User: The target is the bacterial competence protein TfoX: MKNLGPKSREWLASVGVHSWDDVARLGVVETYKMVKEAYPEKVTLNMLYGLQAGLLEIPWNELPQDIKDELKRQVEEM

The starting antibody Fv, numbered sequentially along its heavy (HC) and light (LC) chains, is: VH: QVQLVQSGAEVAKPGTSVKLSCKASGYTLTGGLVQWVKQRPGQGLEWIGTILLVNGVTGYAQKFQGKATLTADKSSKTVYMHLSSLASEDSAVYYCARYMSDDGSYELYWGQGTSVTVSS VL: DIVMTQSHLSMSTSLGDPVSITCKASQDISTSLAWYQQKPGQSPRRLIYSASSRAIGVPDRFTGSGAGTDFTFTISSVQAEDLAVYYCQQNYSFYPTFGGGTKLEIK

The predicted pose of the binder on its target:
């Protein structure tokens, strides 16, 4: 999975996520929750934002803030 | 090697439509987004809209809703913009832009622009 | 819509002099601001992103600063090839908007 660090890829693989197609099928929020549940002390909101930026094929630090706010809202409401 | 290549210049009559294309090469994912920008002669840049290649979702500036329609063909890495009901104010250069990767990092690339001239 | 305002339509400067171009956002956009250069007859080129980060291959003489609503783009020593129109753009929103542009003229 391009644009993710080796630790993020390891954590995603441990919950059955091996490709960007897997992330697109599951959804960013659901994928984040799966890895956050498996690694609650390691996984941060940066993983959530990184998953979305990876699907959009944009640099991590250029993800629009309104998208980050909406993703955070969805995660916090569940 | 990484390029955005846009279709050739268009001359059209008022009330007709045109379909412009923007083709990417050298990117490494099937997803991504493509933005379109309008520039009238001697004027500034206007964002038209964006299409997400992963699912075809679009967002448009309100001014261009009903005027522009973005579609994509992921297998050919080509994005299309359809401009409907052409009028003189649609005469402009139209650019596409996206992030693309040729060495593992994304950089922002712009197409060369397509000139549309609407004349009666 | 987030309105981006560049108060000067044009500016004149001399080779080797510094110049600063300003941009004001209609709301707080944090540092989600880019600066573009468009030379005559060419496509736009992004020089600065995230208010102050230079894009790859952009010379050190181009800098950006600011946060919130007030942003500044500076060329520390103007070169002849810097003749262009400069645009700010917010990408705080998924619906980006450009400033009206500032044309740099060289005396």
């Amino acid at each position: 999975m391009k644009n993710l660090g080796p630790k993020s890829r390891e954590w995603l693989a441990s919950v059955g996520v091996h490709s960007w197609d897997d992330v697109a099928r599951l959804g960013v929020v659901e994928t984040y929750k799966m890895v956050k549940e498996a690694y609650p002390e390691k996984v941060t909101l940066n993983m959530l934002y990184g998953l979305q930026a990876g699907l959009l094929e944009i640099p991590w630090n250029e993800l629009p803030q309104d998208i980050k706010d909406e993703l955070k809202r969805q995660v916090e409401e569940m | 090697q990484v390029q955005l290549v846009q279709s050739g210049a268009e001359v059209a009559k008022p009330g007709t439509s045109v379909k412009l294309s923007c083709k990417a090469s050298g990117y490494t994912l099937t997803g991504g987004l493509v933005q379109w920008v309008k520039q009238r002669p001697g004027q500034g840049l206007e964002w038209i809209g964006t299409i997400l290649l992963v699912n075809g979702v679009t967002g448009y500036a309100q001014k261009f809703q009903g005027k522009a329609t973005l579609t994509a063909d992921k297998s050919s890495k080509t994005v299309y913009m359809h401009l409907s009901s052409l009028a003189s104010e649609d005469s402009a250069v139209y650019y596409c832009a996206r992030y693309m990767s040729d060495d593992g990092s994304y950089e922002l690339y712009w197409g060369q622009g397509t000139s549309v001239t609407v004349s009666s | 819509d987030i309105v981006m305002t560049q108060s000067h339509l044009s500016m004149s400067t001399s080779l080797g002099d510094p110049v600063s171009i300003t941009c004001k956002a209609s709301q707080d956009i944090s540092t989600s601001l880019a600066w573009y250069q468009q030379k005559p007859g060419q496509s736009p080129r992004r020089l600065i992103y995230s208010a102050s980060s230079r894009a790859i291959g952009v010379p050190d003489r181009f800098t950006g600063s600011g946060a919130g609503t007030d942003f500044t783009f500076t060329i520390s020593s103007v070169q002849a090839e810097d003749l262009a129109v400069y645009y700010c753009q917010q990408n705080y929103s998924f619906y980006p908007t450009f400033g009206g542009g500032t044309k740099l003229e060289i005396k």

Reply: Every structure and effect on binding here comes from computation, not experiment.

User: The first mutant has HC L to F at position 33 and Y to R at 99. L33 touches target L56 and I58; Y99 meets I58, P59 and E62. Is affinity expected to increase?

Reply: No, a decrease is expected, so the start remains the running best. HC R99 forms a salt bridge with target E62 but leaves P59, and HC F33 lacks leucine's backbone hydrogen bond to target L56. These losses may outweigh the new charge pair.

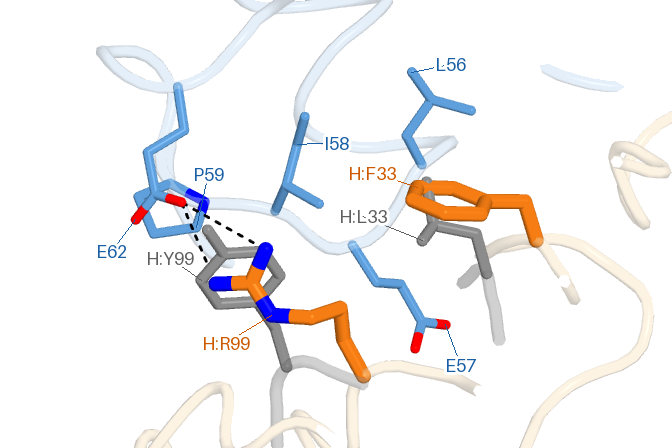
HC substitutions at 33 and 99 near target L56, I58 and E62, with old side chains gray, new ones orange and target residues blue. Dashes in these pictures mark polar contacts in a single prediction; the text goes by what most predictions agree on, which may be fewer bonds.

User: Classify the effect on binding of HC V to I at position 54, HC R to V at 98 and LC S to L at 93. V54 grazes target A24, R98 pairs with E57, and S93 hydrogen-bonds to D66.

Reply: Sharply decreased, by prediction, with no reliable pose. Putting hydrocarbon in place of two polar partners of target acids is a plausible cause.

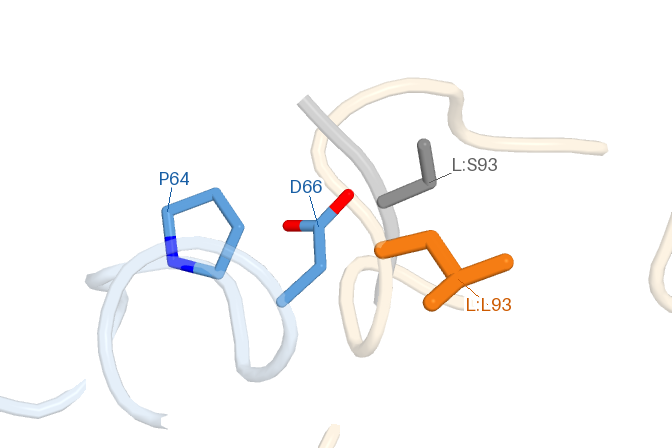
LC S to L at 93, with target P64 and D66.

User: Are HC G to F at position 31, Y to A at 99 and D to E at 102 neutral together? G31's backbone bonds to target E57, Y99 meets I58, P59 and E62, and D102 has no lasting contact.

Reply: No, they are predicted to be beneficial, and this becomes the running best. HC F31 lies against target W20, D21, L55 and E57, while HC A99 only skims the target and E102 stays clear. The ring probably helps by covering a partly hydrophobic patch that glycine cannot reach, though its contribution isn't isolated.

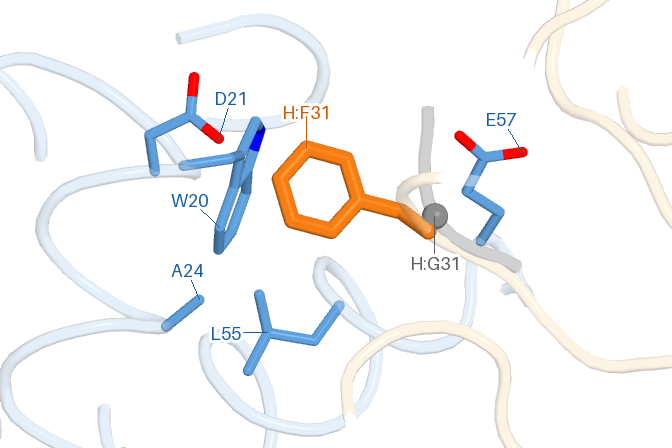
HC G to F at 31, with target W20, D21, L55 and E57.

User: Claim: HC Y to F at position 106 with LC Y to R at 49 beats the running best. Y106 lies along target E57 to P59, hydrogen-bonding to I58's backbone; Y49 brushes E62. Agree or disagree?

Reply: Agree, it is predicted to bind better, and both substitutions carry forward. HC F106 keeps the ring contacts and adds target N3. LC R49 forms a salt bridge with target E62, and LC S50 gains a hydrogen bond there, although the bridges from LC R46 and HC R98 disappear. Arginine may be especially well placed at 49 to meet that acid.

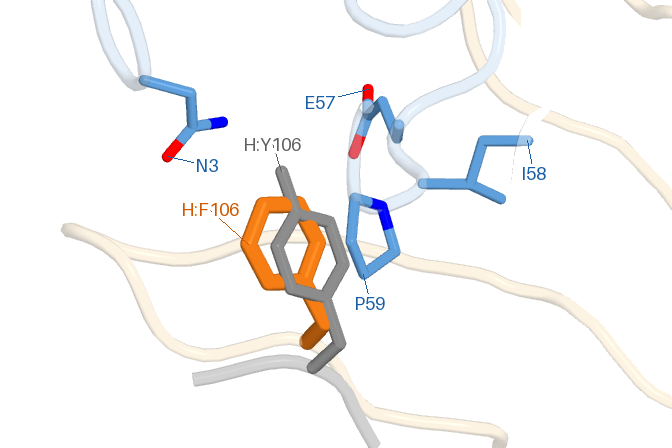
HC Y to F at 106, with target N3, E57, I58 and P59.

User: Tag HC T to N at position 30 plus E to R at 107 as better, worse or tie. T30 grazes target D21; E107 has no stable contact.

Reply: Better, as modelled, making this the running best. Neither new residue holds a steady contact with the target, so contacts don't explain the gain.

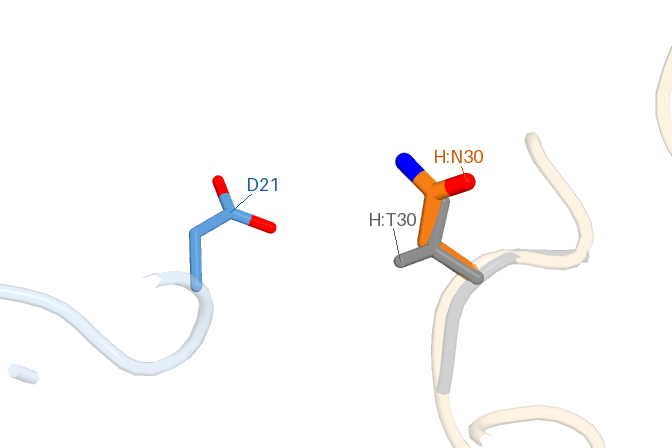
HC T to N at 30, with target D21.

User: Should HC L to R at position 33 with LC S to V at 50 raise affinity? L33 rests against target L56, and S50 hydrogen-bonds to E62.

Reply: No, a large decrease is expected. HC R33 only skims target L56, I58 and P64, and LC V50 touches target E62 without a hydrogen bond. The HC R98 and LC R46 salt bridges return, but a charge among hydrophobic residues and a valine beside an acid probably cost more.

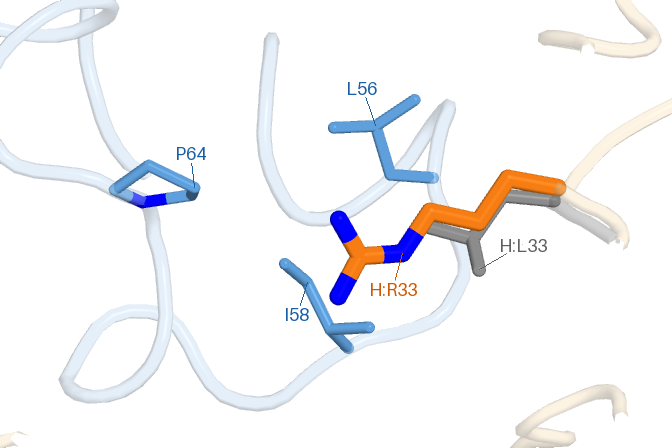
HC L to R at 33, with target L56, I58 and P64.

User: Classify HC A to Y at position 99, HC F to I at 106 and LC R to Y at 49. A99 brushes target L56 to I58, F106 spans N3 and E57 to P59, and R49 pairs with E62.

Reply: Predicted binding is decreased. HC Y99 recovers its original contacts and the same two older salt bridges return. However, LC Y49 cannot form a salt bridge with target E62, and HC I106 retains only target P59, suggesting that a branched side chain covers this stretch less well than a ring.

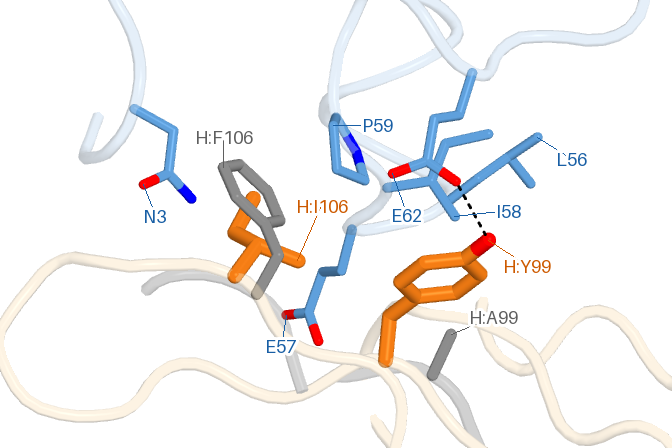
HC substitutions at 99 and 106, with target N3, I58, P59 and E62.

User: Is it neutral to combine HC D to Y at position 103, LC N to Y at 91 and LC F to Y at 94? D103 grazes target K2, and N91 grazes E62 and P64. F94 contacts P64 and I67, with its backbone bonded to D66.

Reply: No, it is computed to be very detrimental, and no dependable complex emerges. The added bulk may crowd the interface, but no single tyrosine can be blamed.

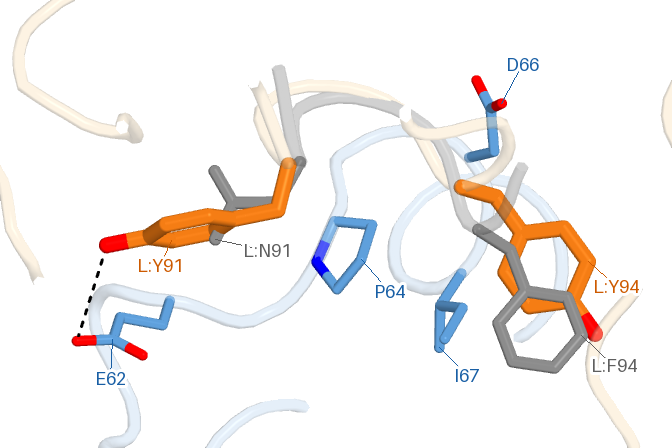
LC substitutions at 91 and 94, with target E62, P64, D66 and I67.

User: Claim: HC L to I at position 52 with F to Y at 106 is a better binder. L52 touches target L56; F106 covers N3 and E57 to P59. Agree?

Reply: Disagree; it is predicted to be about equal, so the running best stays. Both residues keep the same partners. Either ring seems to serve at HC 106, hinting that LC R49 mattered more in their earlier shared gain.

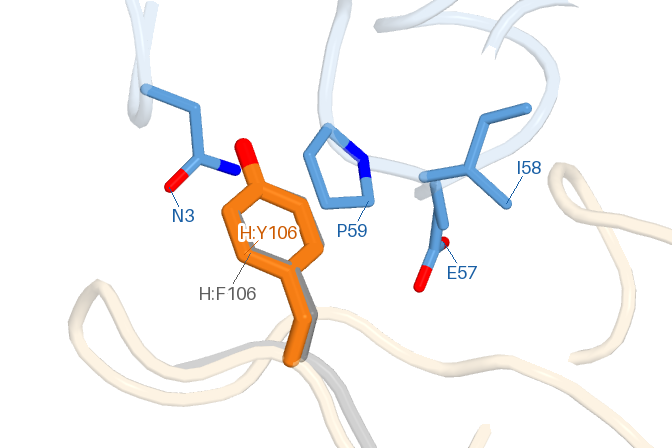
HC F to Y at 106, with target N3, E57, I58 and P59.

User: Better, worse or tie for HC F to W at position 31 with F to T at 106? F31 meets target W20, D21, L55 and E57; F106 meets N3 and E57 to P59.

Reply: Far worse in the prediction, and the binder's placement is uncertain. Tryptophan may be too large for its patch, threonine too small to replace a ring, or both.

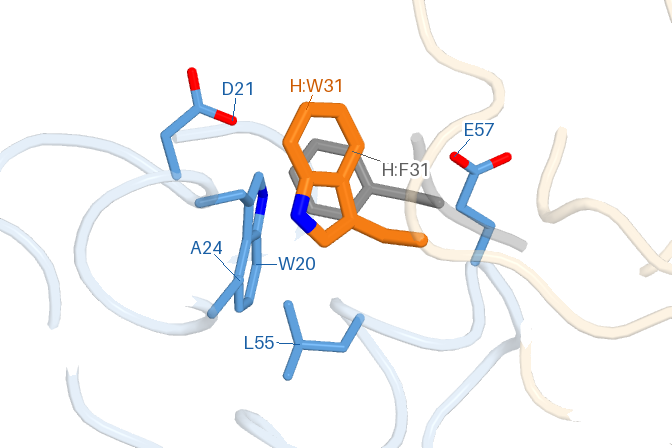
HC F to W at 31, with target W20, D21, L55 and E57.

User: Is higher affinity expected from HC G to Y at position 32 with LC Y to F at 92? G32 and Y92 make backbone-to-backbone hydrogen bonds with target L55 and Q65, respectively.

Reply: No, a steep drop is expected. The binder shifts pose: HC Y32 contacts target A24 and L55, still bonding to L55's backbone, while LC F92 moves to target P59 and E62. Losing both original backbone pairings may be the cost.

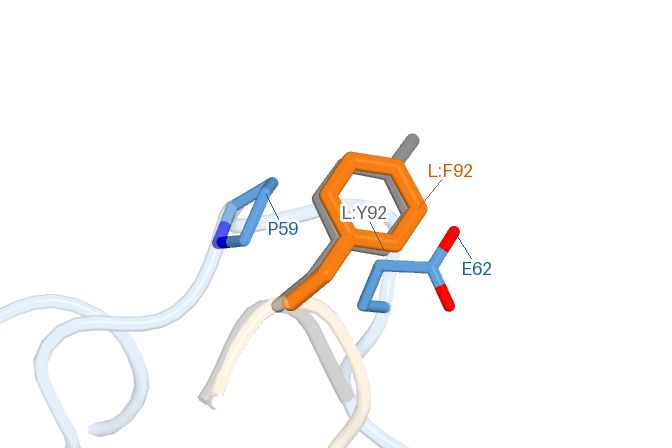
LC Y to F at 92 near target P59 and E62, with the old binder overlaid on the new pose.

User: Classify HC G to V at position 32, again with LC Y to F at 92, replacing those same backbone partners of target L55 and Q65.

Reply: Greatly decreased, as computed. The pose changes again, with HC V32 against target A24 and L55, and LC F92 against target P59 and E62. Even a modest side chain may obstruct glycine's close approach, though the shared LC substitution could also be responsible.

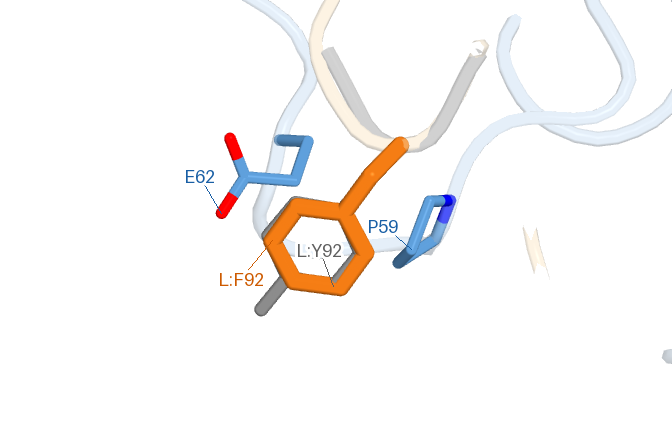
LC Y to F at 92 beside target P59 and E62, with the old binder superimposed on this mutant's pose.

User: Is HC G to Q at position 32 with V to F at 54 neutral? G32 bonds to target L55's backbone, and V54 touches A24 and L55.

Reply: No, it is predicted to be strongly detrimental, leaving no trustworthy pose. Both substitutions add bulk beside target L55, where room is probably scarce.

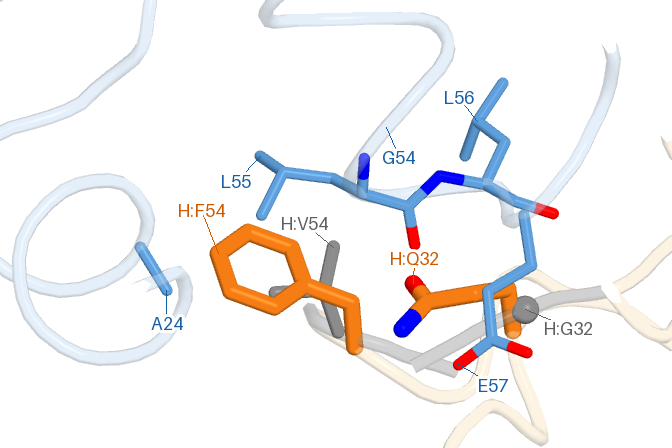
HC substitutions at 32 and 54 near target A24 and L55, overlaid on the earlier design's pose.

User: Claim: HC G to N at position 32, HC S to K at 101 and LC N to Q at 91 improve binding. G32 pairs with target L55, S101 hydrogen-bonds to K2, N3 and E57, and N91 brushes E62 and P64. Agree?

Reply: Disagree; modelled binding is much worse, with no clear docking arrangement. Besides the loss of glycine, a long lysine could disrupt serine's compact hydrogen-bond network and repel target K2.

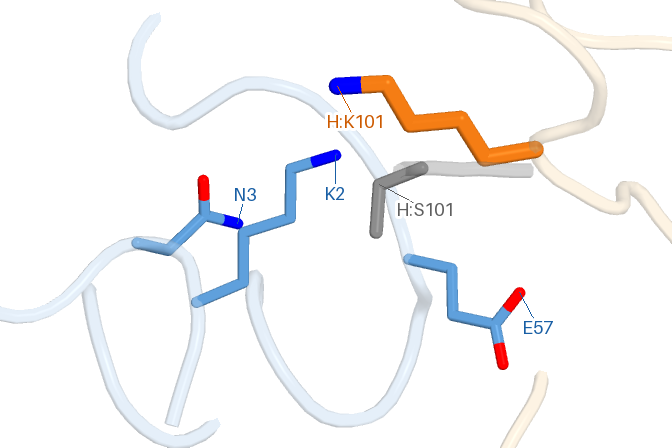
HC S to K at 101, with target K2, N3 and E57.

User: Tag HC G to Q at position 32, G to S at 104 and F to R at 106. G32 bonds to target L55, G104 grazes N3, and F106 covers N3 and E57 to P59.

Reply: Far worse, by prediction, and the pose is unresolved. Replacing either HC G32 or the ring at 106 has accompanied losses before, so both may contribute.

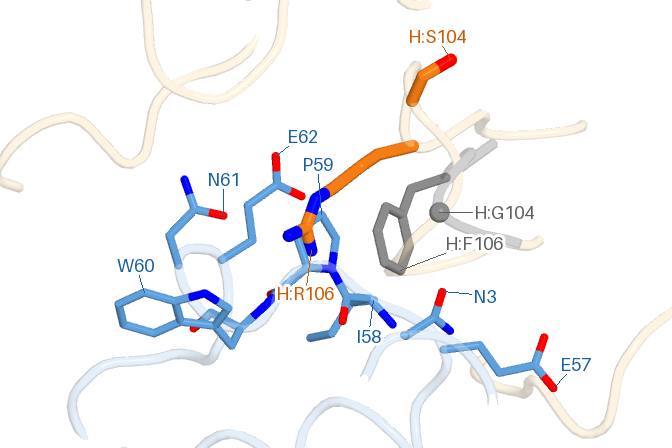
HC substitutions at 104 and 106 near target N3 and E57 to E62, overlaid on the earlier design's pose.

User: Which design is best overall, and what does this target want?

Reply: The fifth mutant, predicted to bind far better than the start, carries HC N30, F31, A99, E102, F106 and R107, plus LC R49: VH: QVQLVQSGAEVAKPGTSVKLSCKASGYTLNFGLVQWVKQRPGQGLEWIGTILLVNGVTGYAQKFQGKATLTADKSSKTVYMHLSSLASEDSAVYYCARAMSEDGSFRLYWGQGTSVTVSS VL: DIVMTQSHLSMSTSLGDPVSITCKASQDISTSLAWYQQKPGQSPRRLIRSASSRAIGVPDRFTGSGAGTDFTFTISSVQAEDLAVYYCQQNYSFYPTFGGGTKLEIK

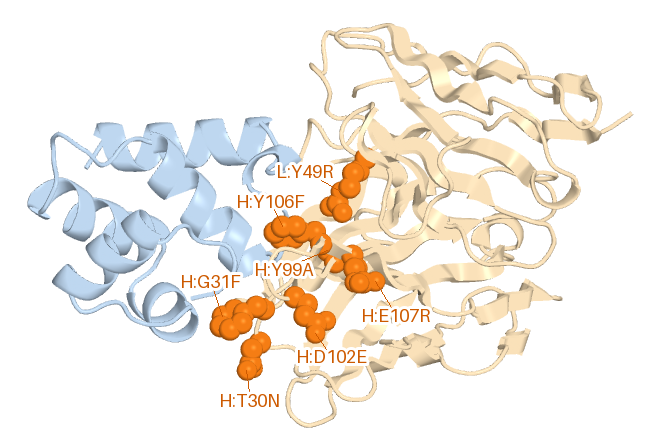
The final complex, with the target pale blue, the binder pale orange and side chains differing from the start as orange spheres.

The predictions favor phenylalanine at HC 31 against target W20 and L55, and phenylalanine or tyrosine at HC 106 along target E57 to P59. Aliphatic residues at HC 33, 52 and 54 suit target A24, L55 and L56, and alanine suffices at HC 99.

They also favor polar partners for the target's acids: LC R49 and S50 for E62, LC S93 for D66, and HC S101 for E57 and nearby N3. HC G32 and LC Y92 pair with the target backbone, while LC F94 covers target P64 and I67.

Since the substitutions came in groups, individual effects remain inferences, but the predictions argue against any side chain at HC 32, a charge at HC 33, losing the ring at HC 106, and hydrophobic replacements for the serines facing target acids.